# Designing a minibinder for a PIN domain protein

The target is a PIN domain-containing protein from the DPANN group.

Target sequence: MNFVVDINIIISALLKDGLCREILTDFNFSFFTPSFTLSEIMKYKEYVCKKSSLNDEQFNSTLNKIFEYIKIIPFDKYNGYINQSMKLIDDKKDVSFLACAIFLNASILSDDKHFKKQKKIKVFTTEEFVKKFLKKNGFVSLKGVGPFTKDDELDTEI

Starting binder: MKPIKLEDVKTKEDLDRFLEEFEESNGEPEERARAIYEELFGDPPPKDDKIVASIVKIQIKRLL

Predicted complex (target, then binder):
């Protein structure tokens, strides 16, 4: 299943090894974000470094690891859906995420309820995602392989 | 030596060569990283050249 993630999901995953980071590293799902998102995230670098006590290199390392799980979608792929998306929601920043989801025929993962004002694309909060996809699917874990686990062995004690 | 173009990357060997030449670029590493970023994504990159180069490498690996 394919999900477009908004900037706040990514910022939350940068800040700590919490729910957002756990979701993004689950190999049962595919995560995507529109091309402008990286530049927007970099505007929060100072905030994230301060709140999480990271230096520059630790921030860059964490960002790189997260983007091993998120595919950036080129502007030319979703640009043709921007006008359609502007008719569905009012916030210009949210329009690109919705356009990206329409291009991919994907859902949106976001805790911003503004996306729920439209009905063309299914929107899951992090709580709804966990309830629908993680608790019901049991304990088949694919999280043991990836950049956050390269320095640790795969957890086989499930 | 003429660099392999991103559009010509079709195999894992092409990708490995592209990444090796990208890392070994002399004299213009920042401009090459920024140019590849714009070619891949169609948006201006952020101003941090290290993150631009690393994200390009990560995202290119996901193309194959």
């Amino acid at each position: 299943m394919n999900f477009v993630v908004d900037i706040n999901i990514i910022i939350s995953a940068l800040l700590k090894d919490g729910l957002c980071r756990e979701i993004l590293t689950d190999f049962n799902f595919s995560f995507f974000t529109p091309s402008f998102t990286l530049s927007e995230i970099m505007k929060y670098k100072e905030y994230v470094c301060k709140k999480s006590s990271l230096n520059d290199e630790q921030f860059n390392s964490t960002l790189n690891k997260i983007f091993e799980y998120i595919k950036i979608i080129p502007f030319d792929k979703y640009n043709g859906y921007i006008n359609q998306s502007m008719k569905l929601i009012d916030d210009k920043k949210d329009v690109s995420f919705l356009a990206c989801a329409i291009f991919l025929n994907a859902s949106i993962l976001s805790d911003d309820k503004h996306f729920k004002k439209q009905k063309k694309i299914k929107v899951f909060t992090t709580e709804e995602f966990v309830k629908k996809f993680l608790k019901k699917n049991g304990f088949v874990s694919l999280k043991g392989v990836g950049p956050f686990t390269k320095d640790d062995e795969l957890d086989t004690e499930i | 030596m003429k660099p392999i173009k991103l559009e010509d990357v079709k195999t894992k060997e092409d990708l490995d060569r592209f990444l090796e030449e990208f890392e070994e670029s002399n004299g213009e590493p920042e401009e090459r990283a920024r140019a590849i970023y714009e070619e891949l994504f169609g948006d201006p990159p952020p101003k941090d050249d290290k993150i631009v180069a690393s994200i390009v490498k990560i995202q290119i690996k996901r193309l194959l």

All structures and binding changes here are computed predictions, not measurements.

## 1. I58T

What does I58T, in the binder's third helix, do to the complex?

Result: It scores about level with the starting design, which remains the incumbent. I58 rests against target N64 and E68. Threonine keeps the E68 contact and hydrogen-bonds to N64, while binder S54 loses its own bond to N64. The exchange may simply cancel out.

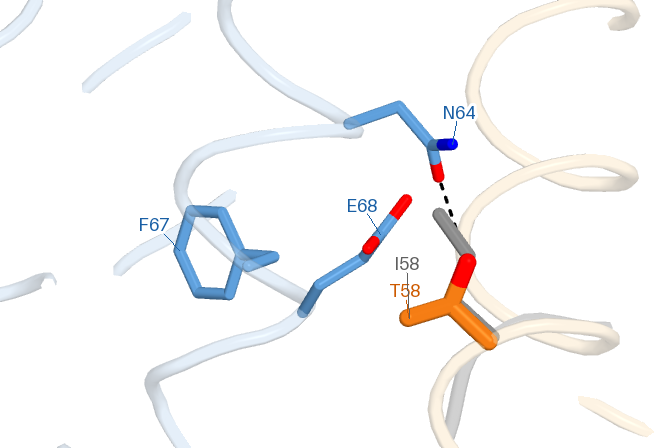
I58T beside target N64, F67 and E68, with the old side chain gray, the new one orange and target residues blue. The close-ups each come from a single predicted structure, whose polar contacts are dashed; the discussion ignores those that don't recur across predictions.

## 2. Y37L

How does the binder's second helix respond to Y37L?

Result: The change is predicted to destabilize the complex greatly. Y37 lies against target L38, and with leucine no reliable binding arrangement emerges. Being hydrophobic is apparently not enough; the ring's reach or shape may matter.

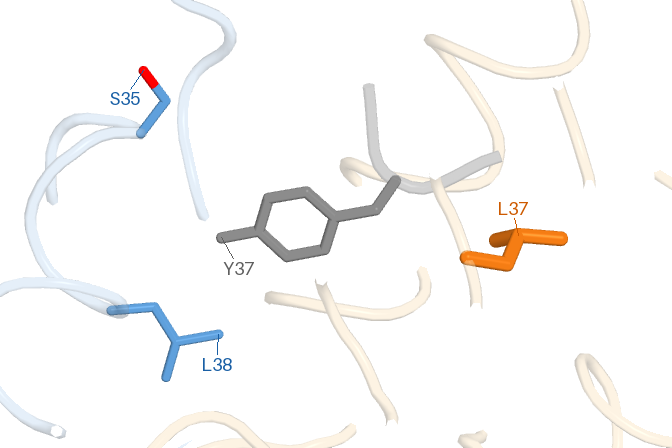
Y37L laid onto the earlier design's pose, near target S35 and L38.

## 3. R62F

What follows from R62F, near the end of the binder's third helix?

Result: A large predicted gain makes this the new incumbent. Arginine hydrogen-bonds to the backbone of target E68 and leans on K71. Phenylalanine gives up that bond but covers both I70 and K71. The ring probably suits their nonpolar atoms, and it removes a positive charge beside a lysine.

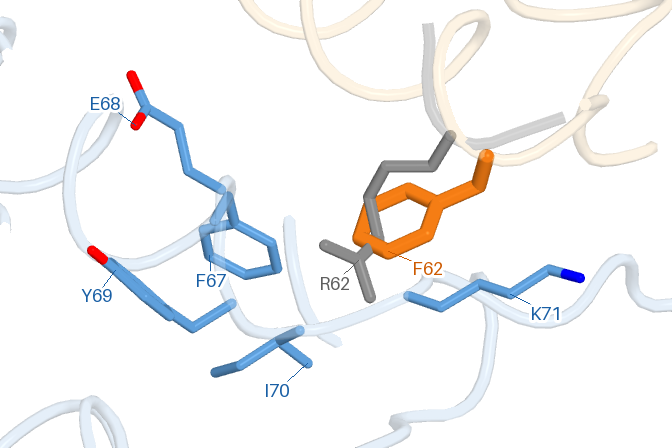
R62F with target F67, E68, Y69, I70 and K71.

## 4. E21Q

What about E21Q, which removes a charge from the binder's first helix?

Result: The design scores above the incumbent and replaces it. Neither residue has a lasting contact with the target, so the interface contacts do not explain the gain.

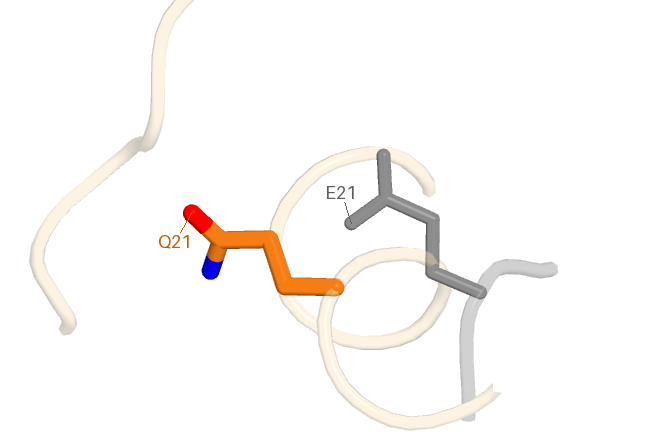
E21Q, with the old binder laid onto the new pose and no target residue close enough to draw.

## 5. P46S

How does P46S fare in the loop between the binder's second and third helices?

Result: The predicted effect is strongly negative. Proline nestles against target L38 and M42, whereas serine reaches only M42. A new contact between binder F41 and target P74 does not compensate. Proline likely supplies both a nonpolar surface and a stiffer loop.

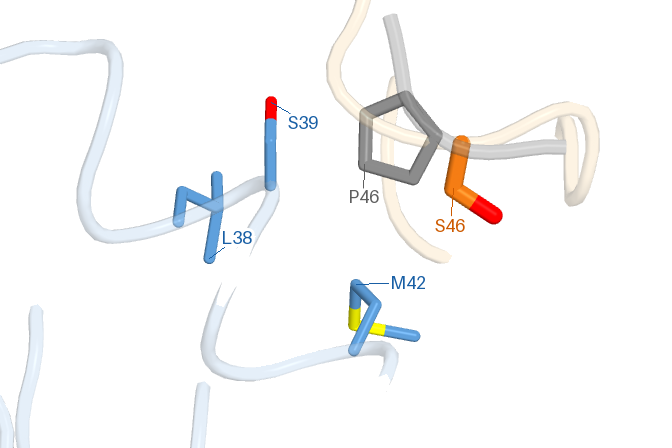
P46S near target L38, S39 and M42.

## 6. G27P and A53V

What happens with G27P in a binder loop and A53V in the third helix?

Result: The pair is predicted to stabilize the complex, and both changes enter the incumbent. Neither position engages the target steadily, before or after. An effect on the binder's own shape is possible, but neither change can be credited separately.

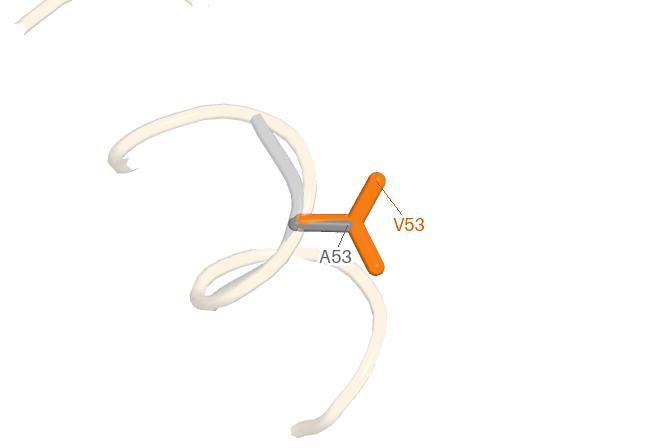
A53V, with no target residue close enough to draw.

## 7. K50E

Does K50E, a charge reversal in the binder's third helix, make a difference?

Result: The prediction is essentially unchanged, and the incumbent stays. Both side chains only graze target N60, which may explain the tolerance. Binder D48 no longer sits close to the like-charged target D56, without evident benefit.

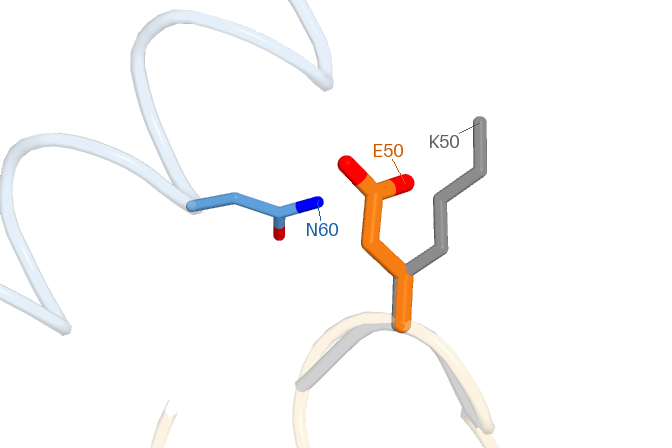
K50E near target N60.

## 8. P46H and I55E

What comes of pairing P46H in the binder's loop with I55E in its third helix?

Result: The design scores far below the incumbent. P46 contacts target L38 and M42, and I55 contacts L38 and F67; the variant has no dependable placement. Burying glutamate against this oily patch would plausibly be costly, but replacing P46 already hurt in design 5, so the blame cannot be divided.

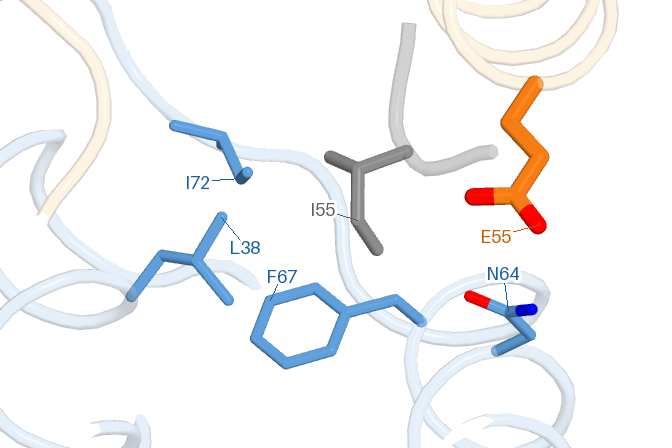
I55E laid onto the earlier design's pose, among target L38, N64, F67 and I72.

## 9. E7K and F62R

Where do E7K, near the binder's N-terminus, and F62R, which restores the starting arginine, leave the design?

Result: The predicted loss is large. Position 7 makes no sustained target contact either way. R62 regains its bond to the target's E68 backbone but loses I70, while binder P44 gains a backbone hydrogen bond to target S39. Design 3 points to the missing ring as the likely cause, though E7K may contribute.

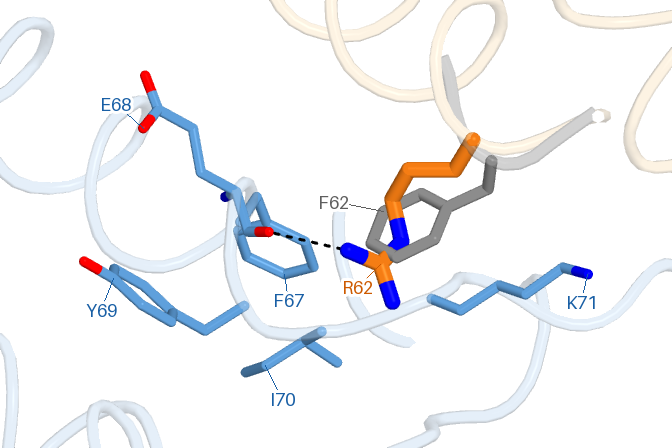
F62R with target F67, E68, Y69, I70 and K71.

## 10. Q59R

What does Q59R do in the binder's third helix?

Result: It is predicted to destabilize the complex severely. Q59 hydrogen-bonds to the backbone of target F67, I70 and I72 and also rests on I72. The arginine variant cannot be placed with confidence. Glutamine's amide both donates and accepts hydrogen bonds, a pattern that the longer, donor-only arginine side chain probably cannot match.

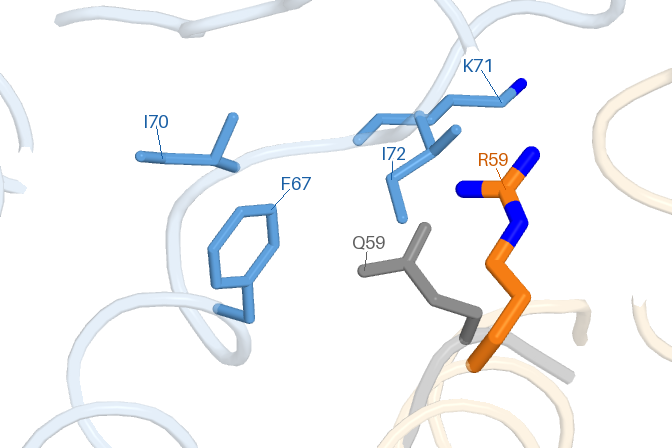
Q59R laid onto the earlier design's pose, by target F67, I70, K71 and I72.

## 11. Q59W

And what of Q59W, an aromatic ring at the same binder position?

Result: This too scores far below the incumbent, again without a trustworthy arrangement. Tryptophan is bulky and cannot reproduce the amide's bonds to the target backbone. Both replacements suggest a site that needs glutamine's size and bonding geometry.

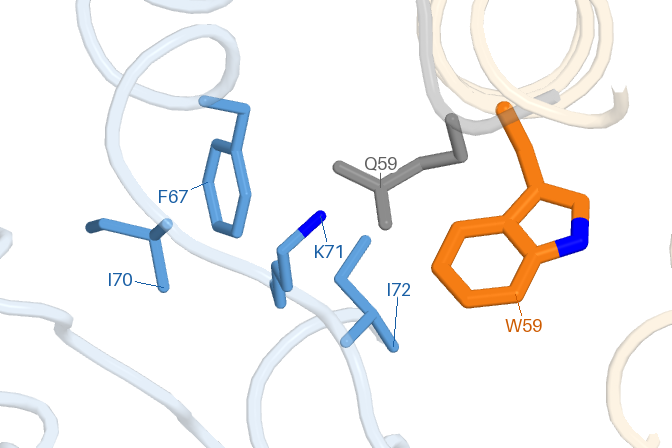
Q59W with target F67, I70, K71 and I72.

## 12. I58L

How does I58L, a swap between isomers in the binder's third helix, compare?

Result: The predicted effect is sharply negative. Leucine touches the same target residues, N64 and E68, so the contacts do not account for it. Isoleucine and the tolerated threonine both branch at the beta carbon, which hints that shape matters here.

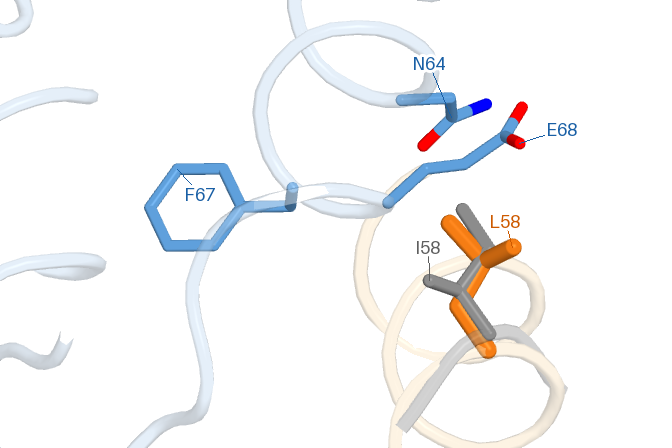
I58L beside target N64, F67 and E68.

## 13. D43L and P45L

What do two leucines, D43L and P45L, do in the binder's loop?

Result: They bring a large predicted loss. D43 sits against target S35 and hydrogen-bonds to it and to the F36 backbone, while P45 skims S39. Neither leucine holds a target contact. Binder P44 picks up S39, but P46 and D48 both lose M42. The loop seems to shift, though either change could be responsible.

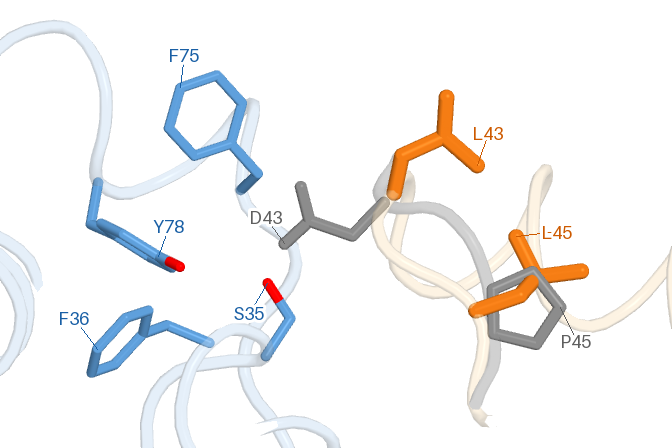
D43L and P45L, with target S35, F36, F75 and Y78.

## 14. N26Q

What is the effect of N26Q, which lengthens a binder loop side chain by one carbon?

Result: The design scores far below the incumbent. Neither amide makes steady contact with the target, leaving the loss unexplained. Asparagine may favor a loop shape that the binder depends on.

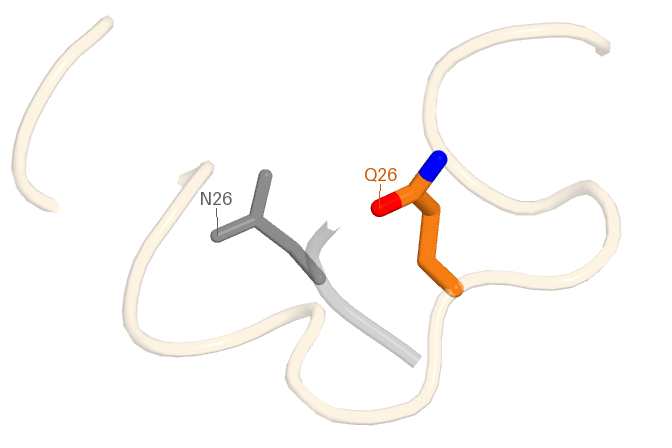
N26Q, with the old binder laid onto the new pose and no target residue close enough to draw.

## 15. Y37W and I58L

How do Y37W and I58L, in the binder's second and third helices, work together?

Result: They are predicted to destabilize the complex heavily. W37 still meets target L38, and L58 still meets N64 and E68. Binder I51 loses L38, while P46 gains target S39. Since I58L alone gives a large loss, tryptophan's own effect remains unknown.

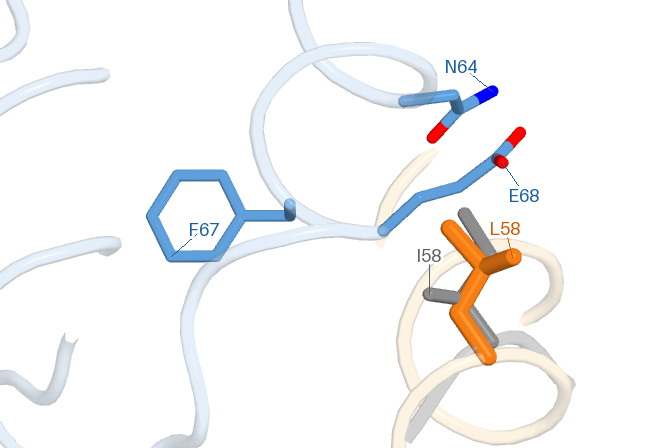
I58L in the double variant, beside target N64, F67 and E68.

## 16. F62Y

What does F62Y, adding a hydroxyl to the binder's ring, accomplish?

Result: The predicted effect is about neutral, so phenylalanine stays. Tyrosine keeps target I70 and K71 and adds a hydrogen bond to the E68 backbone. Arginine makes that bond too, which suggests that ring packing is what counts at this position.

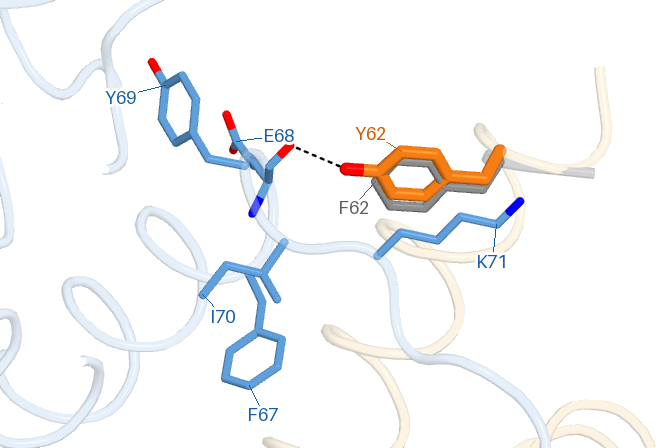
F62Y with target F67, E68, Y69, I70 and K71.

## 17. F41V

How does F41V play out at the end of the binder's second helix?

Result: A large predicted loss follows. Valine retains the contact with target I72 and the backbone-to-backbone hydrogen bond with F75, and even adds S35. The contacts alone do not explain the drop, but valine may fill less space or suit the helix less well.

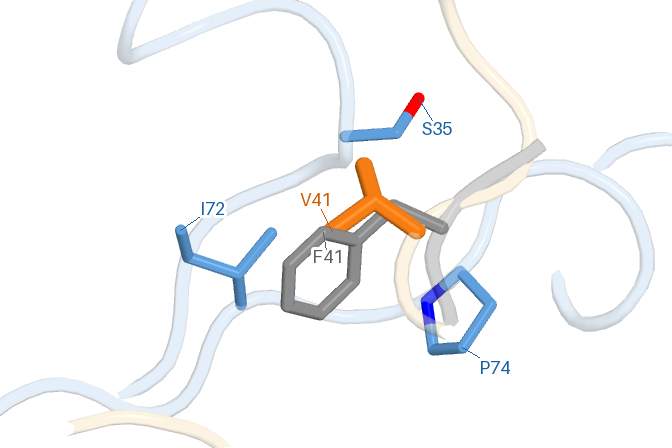
F41V near target S35, I72 and P74.

## What this target wants

The best design is the one from design 6, carrying E21Q, G27P, A53V and R62F. It scores far above the start, with a confidently predicted interface.

Final binder: MKPIKLEDVKTKEDLDRFLEQFEESNPEPEERARAIYEELFGDPPPKDDKIVVSIVKIQIKFLL

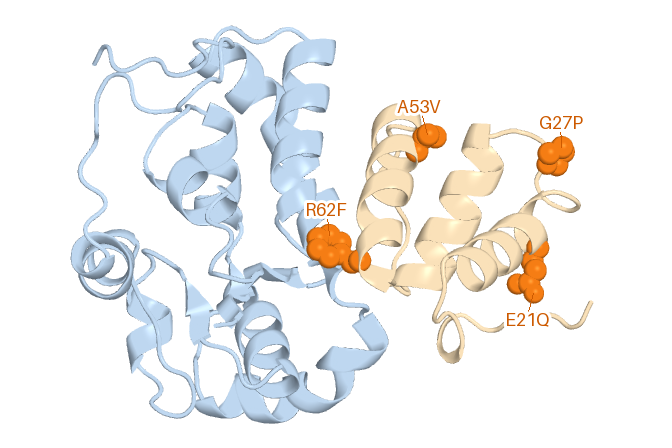
The final complex, with the target pale blue, the binder pale orange and side chains that differ from the start as orange spheres.

The predictions favor nonpolar cover for the target's L38, M42, L63 and F67, supplied by binder Y37, P46, I51 and I55. They also favor aromatic rings at binder position 41, against target I72, and at 62, where phenylalanine or tyrosine covers I70 and K71. Position 58 accepts beta-branched isoleucine or threonine.

Among the polar contacts, the clearest preference is for binder Q59, bonded to the target backbone at F67, I70 and I72. Binder D43 bonds to target S35 and F36, S54 bonds to N64, and D48 forms a salt bridge with K45, although none of these three is changed on its own.

The predictions argue against leucine at binder position 37 or 58, valine at 41, serine at 46, arginine or tryptophan at 59, and arginine at 62. The pairs P46H with I55E and D43L with P45L are also disfavored. Away from the interface, they favor Q21, N26 and the pairing of P27 with V53, for reasons the contacts do not reveal.